Designing a minibinder against a flavin reductase-like protein

The target was a flavin reductase-like domain-containing protein, and the sequence used may represent just one domain of it.

Target sequence: MKILKSPWTALYPCPVVLVTCTDSKGTANIITLAWNGIVCSEPPTIAIGIRPHRYSCGLIEDSGEFVVNIPSTKILRETDYCGVFSGENIDKFSETKLTSEPSKYVKPPLIKECPVNMECITKSKIPLGSHHLFLGEIVQVHVDKAILDDKGVIDFTKASPFVYNQGEYWSLNKKIGLHGFSTK

Starting minibinder, 69 residues: NDDDDGISREEQYRLRDELMAEAKALAATGRTTPAENRAAFERSLAGLGDVPARPLDLFRKSFDWHVGQ

Structure prediction before any mutation:
């Protein structure tokens, strides 16, 4: 038996990401987002939802560039920190001891401790209400060799990503199947 | 796609910033159509020396965001 709930954002689990962006002087900031997802395969396009008052929102709008960094459970504390505190008056890299590395094409840096990084050029913005939706075209992907198996495929036990569920962080459990298995 | 792009990151940023500033300034005059803004931008791209194809494509994506269609 189901109960009724007023409308709310019940689509869990949400992948957790760290987004890097820069001001005109090249000073970087980090924001943690749970409102994100791949929305197009070709061209490869990611959506991110950001509250307009967050410092990173203006940075992304002004620069038209950002990097989506996929954290591992090893940096859960740092990931939570970057979602709580504003970067306007705080150097997030210094406070978290996360390491910036140069991106290939865009100005915002990679986060070294994130095993996957996606460089994005902003494609569009849609004001929704409490959040702006930014679409970013993914123009370069970086993957740590340490999370690849001997076939060059991501091993998700090594990558160890995590999700956001109603104020909680949850790790992955185990692989339970392959896409297309039902056709056999 | 695995090539050394033959241009430094700093040079890419410098060119991108100059191109976007020029394109925004032209659009801000209010005296040009969107088609004229793009044509001027493409002329500026054609005037660049030995810039690899990938950075040029990315400059076009940045133009689309900053100036729009």

The site on the target comprised I60 to E65, a loop from P102 to K107, and strand residues I121 to K125, E137 and V139. Binder helix 1 lay mainly along the loop, while helix 3 covered the strands and reached target S63.

All structures and effects described here came from computation, with no experimental measurement. Each variant was made by mutating the template, meaning the best binder design up to that point.

1. H66K replaced a helix 3 histidine that rested against target S63 and hydrogen-bonded to its backbone. The modelled interaction became weaker. The lysine bonded to the backbone of target D62 instead, which probably did not compensate for the lost fit against S63.

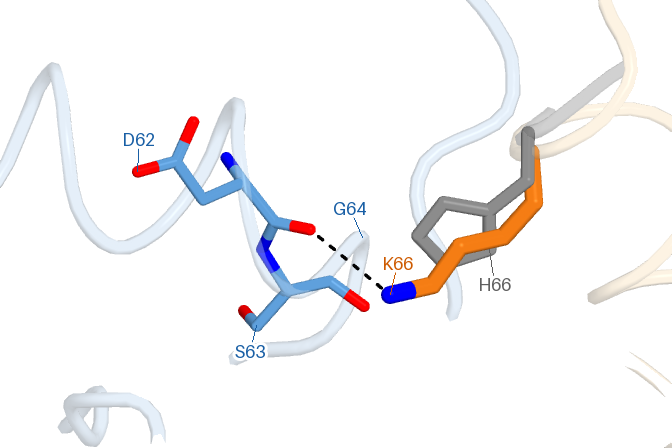
H66K near target D62, S63 and G64, with the old side chain in gray, the new one in orange and target residues in blue. Here and below, any dashes link polar atoms that lie close in one sampled model; only those that persist from model to model count as bonds in the text.

2. D3L, R16D and H66N were made together. Loop residue D3 had no steady partner, R16 in helix 1 formed a salt bridge with target E65 while lying near target K107, and H66 held target S63. The modelled interaction was far weaker, and the binder could not be placed reliably. An aspartate facing E65 may have been repelled, although the mutations were not tested separately.

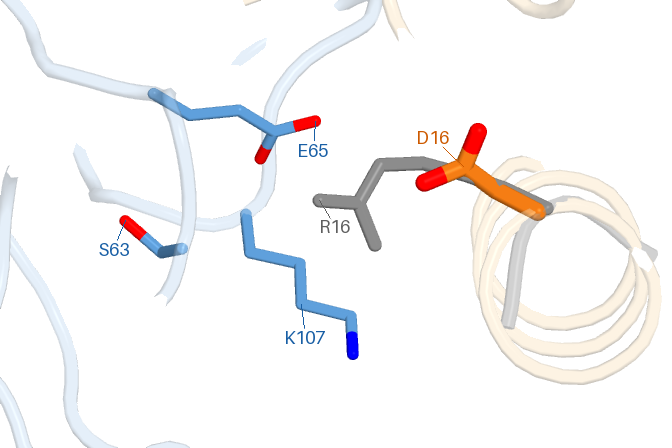
R16D overlaid on the template pose, with target S63, E65 and K107.

3. N1R, R16Y and K61E changed the free first residue, the arginine paired with target E65, and a helix 3 lysine that lay on target I121 and paired with target E137. A large weakening of the modelled interaction followed, with no dependable pose. Removing positive charges opposite the target's glutamates was a plausible cause.

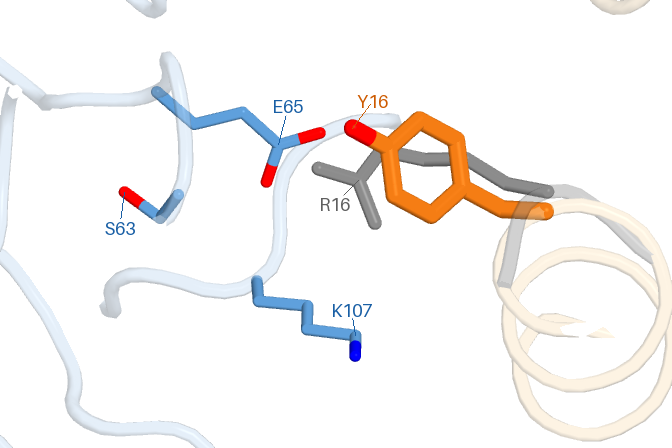
R16Y overlaid on the template pose, beside target S63, E65 and K107.

4. D5N, D17T and S62R altered a loop residue that grazed target Y105, a helix 1 aspartate paired with target K107, and a helix 3 serine at the edge of target E65 and I121. The modelled interaction stayed about the same, and the template was kept. N5 and T17 made no lasting contacts, but R62 formed a salt bridge with E65, bonded to the Y105 backbone and leaned on I121. Gains and losses may have cancelled.

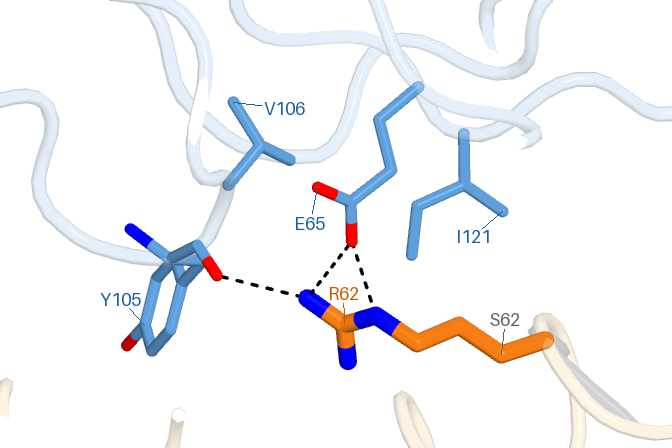
S62R with target E65, Y105, V106 and I121.

5. Y13F, D17E and L58F involved both contact helices. Y13 in helix 1 lay against target V106 and K107 and bonded to the V106 backbone, D17 paired with K107, and L58 in helix 3 sat on target Y105, I121 and V139. This combination made the modelled interaction much weaker and left the binder's position uncertain. A rigid ring at position 58 may have crowded the hydrophobic patch, but no single mutation could be blamed.

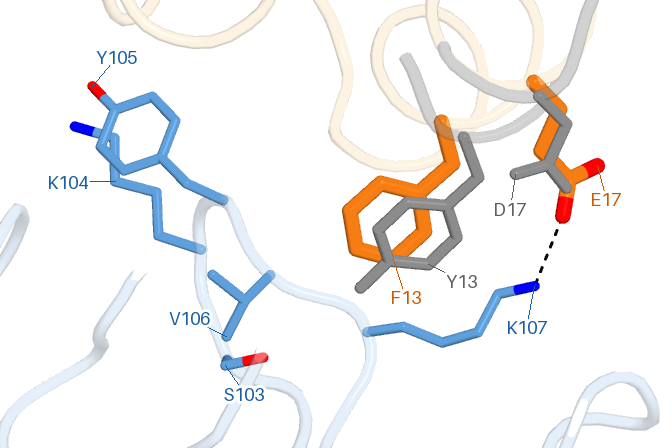
Y13F and D17E beside target S103 to K107.

6. R16H and R54H replaced the partner of target E65 and a helix 3 arginine that touched target Y105 and bonded to the backbone of target V139. The modelled interaction weakened sharply, and no trustworthy arrangement emerged. Histidine, being shorter and mostly neutral, probably could not supply arginine's reach or charge.

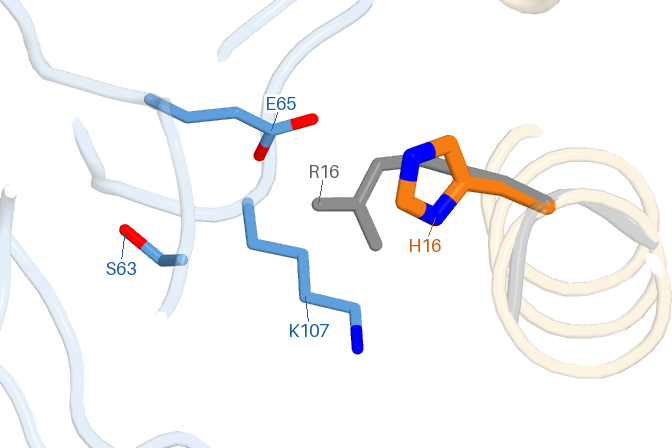
R16H overlaid on the template pose, near target S63, E65 and K107.

7. R9F, Y13D and L58I came next. R9 in helix 1 touched target P102 and bonded to the backbone of target S103, Y13 lay along the same loop, and L58 covered the hydrophobic patch. The result was a weaker modelled interaction. F9 lay against target S103 and V106, D13 paired with target K107, and I58 kept the leucine's partners. The new salt bridge apparently did not repay the lost backbone bonds and tyrosine packing.

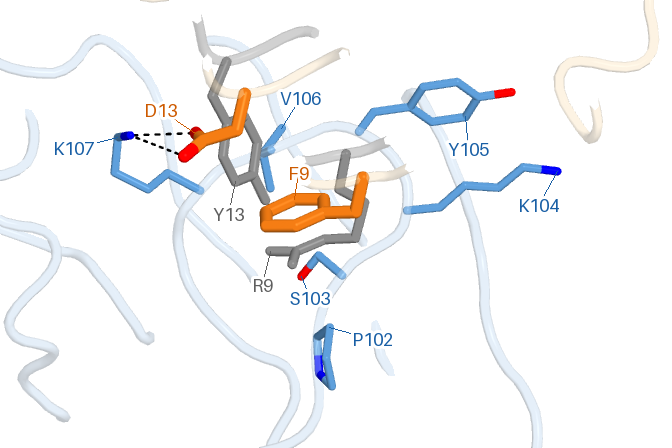
R9F and Y13D along target P102 to K107.

8. R54Q and S62A changed the arginine bonded to the backbone of target V139 and the serine that brushed target E65 and I121. The modelled interaction came out far weaker. Q54 still touched target Y105 but no longer bonded to V139, and A62 had no steady contact. Because the serine had made so little contact, the missing backbone bond seemed the likelier cause.

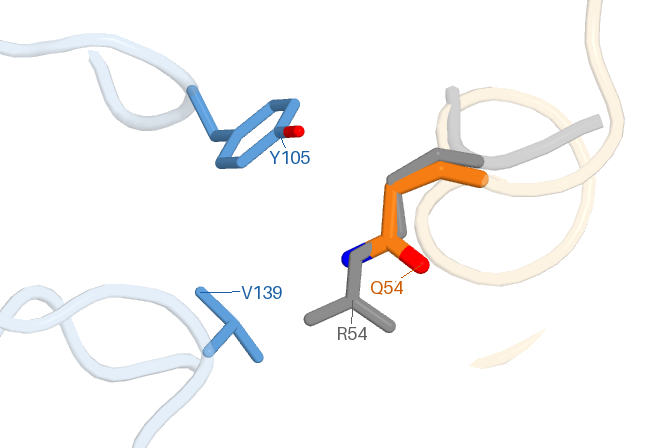
R54Q with target Y105 and V139.

9. Y13F and M20I, both in helix 1, removed the hydroxyl from the tyrosine bonded to target V106 and replaced a methionine with no steady target contact. The modelled interaction became stronger, and this variant became the template. F13 packed against target Y105 as well as V106 and K107, while binder R9 took up a bond to the V106 backbone. The plain ring may have fitted the loop better, though I20 could have helped indirectly. In hindsight, Y13F alone was unlikely to explain variant 5.

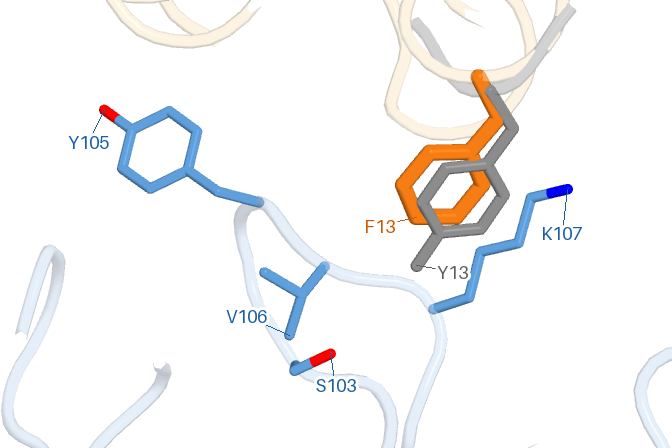
Y13F with target S103, Y105, V106 and K107.

10. S62T added a methyl group to the helix 3 serine, which now only skimmed target I121. This strengthened the modelled interaction and was carried forward. T62 also made only marginal contact with I121, and binder R9, on the other contact helix, gained a bond to the backbone of target K107. The local contacts did not explain the gain.

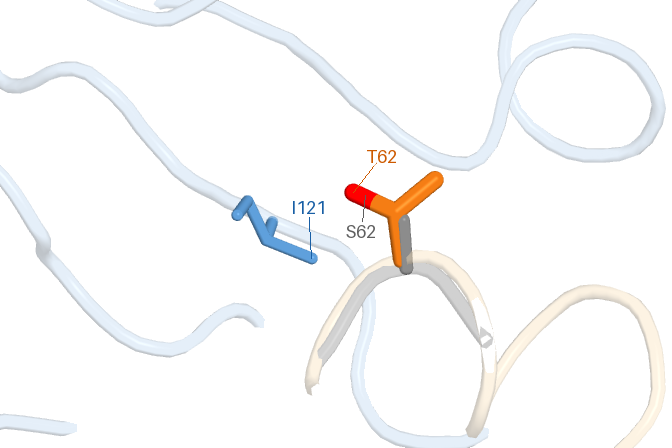
S62T beside target I121.

11. Q12F, E18K and R31E changed a helix 1 glutamine that brushed target K104 and Y105, along with a helix 1 residue and a loop residue that had no steady partners. The modelled interaction grew stronger, and all three entered the template. F12 packed against Y105, although binder R54 left that ring and binder R9 lost its bonds to target V106 and K107. Aromatic packing was the most direct explanation, but the charge reversals may also have contributed.

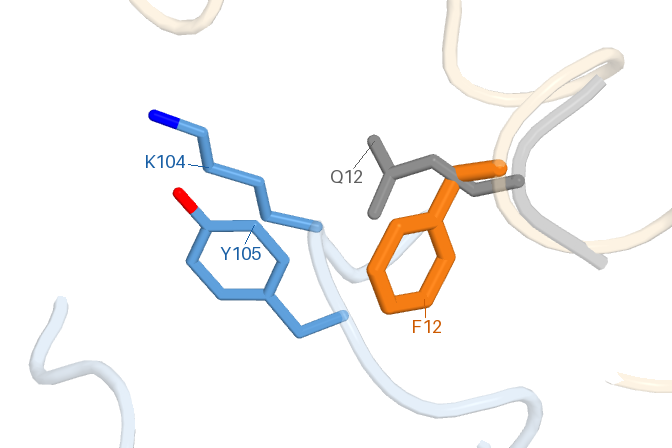
Q12F with target K104 and Y105.

12. D3E, R9Q and R54H altered an aspartate now resting on target K104, the arginine at target P102 and S103, and the arginine bonded to target V139. The modelled interaction was much weaker. E3 scarcely reached K104, Q9 kept the S103 bond but left P102, and H54 lay on target Y105 without bonding to V139. As in variant 8, losing that backbone bond was a likely contributor.

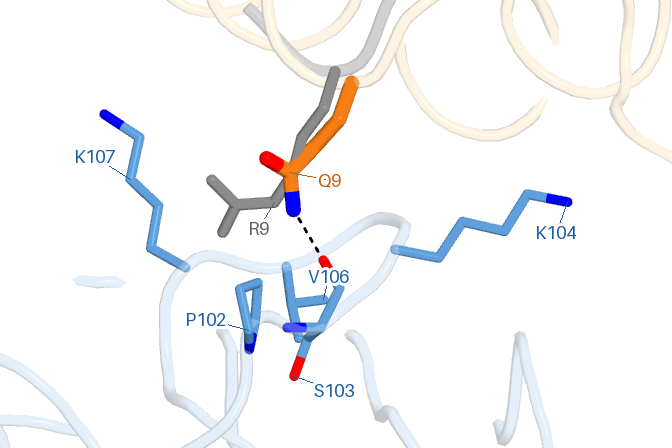
R9Q near target P102, S103, K104, V106 and K107.

13. D17Y, L58M and H66L replaced the partner of target K107, the leucine on target Y105 and V139, and the histidine on target S63. Together they greatly weakened the modelled interaction. M58 kept the leucine's partners, but Y17 had no steady contact and L66 only grazed target D62 to G64. The lost polar contacts probably outweighed gains elsewhere, including a salt bridge from binder D5 to target K104.

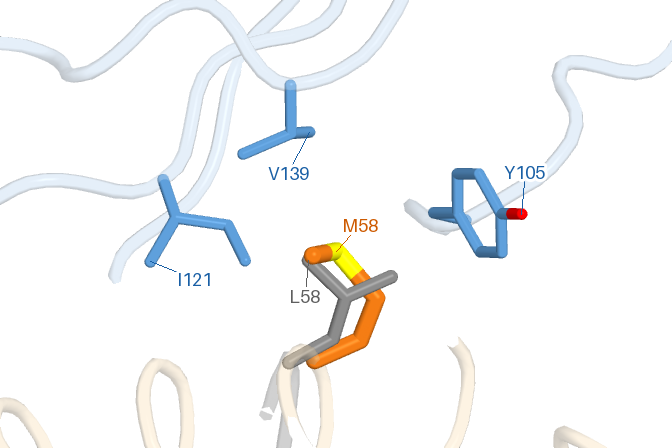
L58M with target Y105, I121 and V139.

14. K61D reversed the charge of the lysine that lay on target I121 and paired with target E137. On its own, it made the modelled interaction far weaker. D61 still touched I121 and paired with target K123, but it placed negative charge near E137, and binder W65 lost contact with target K125. Exchanging attraction to E137 for repulsion probably explained much of the loss.

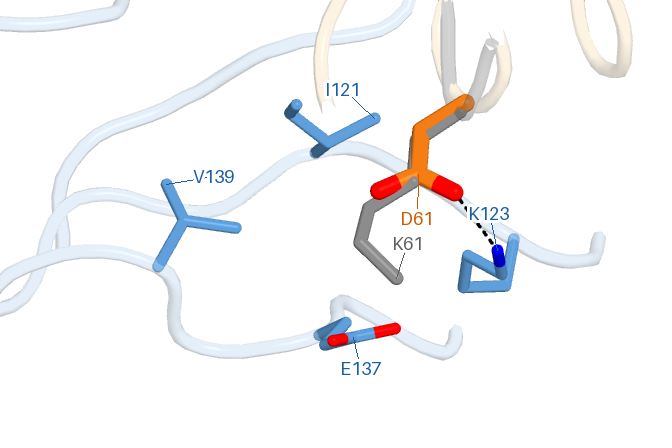
K61D among target I121, K123, E137 and V139.

15. R9L, F13R and K61R changed the arginine at target P102 and S103, the ring on target Y105 to K107, and the lysine paired with target E137. The modelled interaction weakened greatly, and the pose was too uncertain to assign contacts. A leucine side chain cannot hydrogen-bond, and R13 would bring positive charge near K107, so the hold on the loop may have failed.

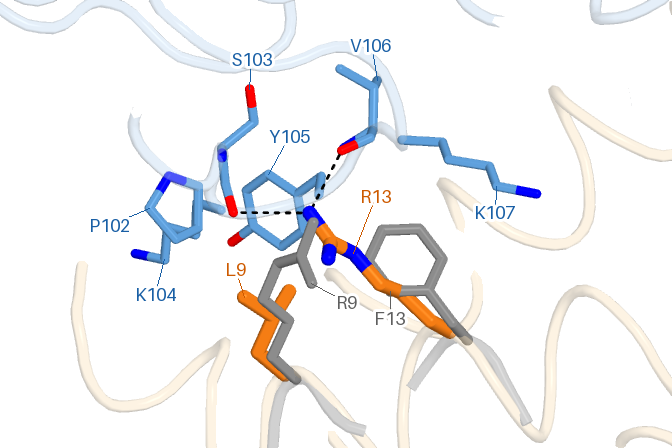
F13R and R9L beside target P102 to K107.

16. F13L and K61R again replaced the ring on the target loop and the lysine at target I121 and E137. Here too the modelled interaction was far weaker. L13 kept target V106 and K107 but lost Y105, while R61 retained the salt bridge and the I121 contact without packing against E137. Either loss could have mattered, suggesting that shape counted as well as hydrophobicity and charge.

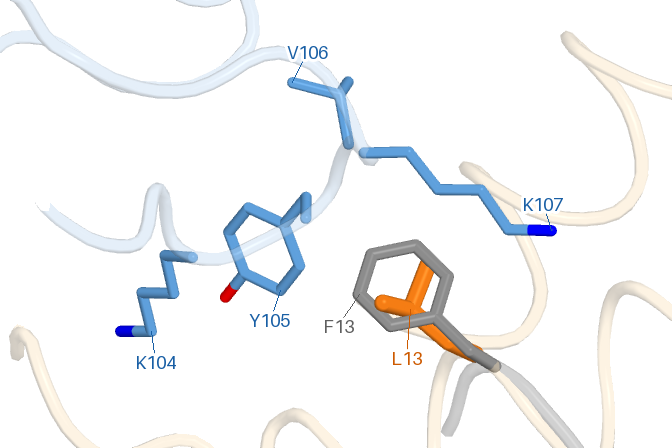
F13L with target K104 to K107.

17. D3H and H66R changed the aspartate on target K104 and the histidine on target S63. A weaker modelled interaction resulted. H3 made a backbone hydrogen bond with K104, and R66 kept the S63 bond and added a salt bridge to target E65. Like K66 and L66, however, it lacked the histidine's close packing on S63, which may have been worth more.

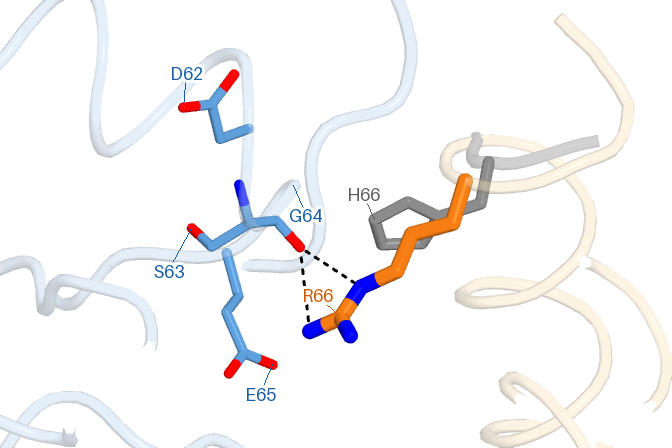
H66R beside target D62 to E65.

18. K61Y put an aromatic ring in place of the lysine that touched target I121 and paired with target E137. The modelled interaction got weaker. Y61 packed against both residues and target V139 and hydrogen-bonded to E137, but the salt bridge was gone. Since this neutral residue cost less than aspartate had, charge appeared to matter at this position.

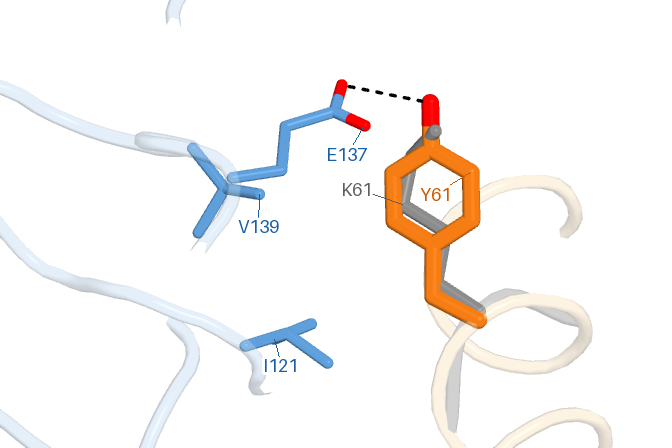
K61Y with target I121, E137 and V139.

The best design was variant 11, which carried Q12F, Y13F, E18K, M20I, R31E and S62T. Its modelled interaction was far stronger than that of the starting design, and its interface was predicted with confidence.

Final sequence: NDDDDGISREEFFRLRDKLIAEAKALAATGETTPAENRAAFERSLAGLGDVPARPLDLFRKTFDWHVGQ

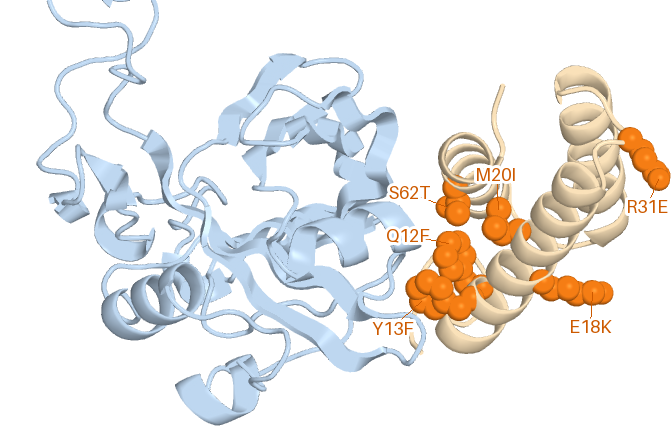
The final complex, with the target in pale blue, the binder in pale orange and side chains that differ from the start as orange spheres.

Along the target loop, the predictions favored phenylalanines at binder positions 12 and 13, both against target Y105, with F13 also covering V106 and K107. Each arrived with other mutations, so their separate contributions remained uncertain. Around them, the best design kept R9 at target P102 and S103, R16 opposite target E65, and D17 opposite target K107.

On helix 3, the predictions favored an arginine at 54 reaching the backbone of target V139, an aliphatic residue such as leucine at 58, a lysine at 61 for target E137, a threonine at 62 and a histidine at 66 against target S63. Binder W65 spanned target E61, G64 and T122 to K125, but was never mutated. The clearest things to avoid were loss of the positive charge at 61, especially its reversal, and a lysine at 66. Combined mutations also argued against replacing R16 or R54, or giving up the ring at 13. New salt bridges did not strengthen the modelled interaction when they came at the cost of existing contacts.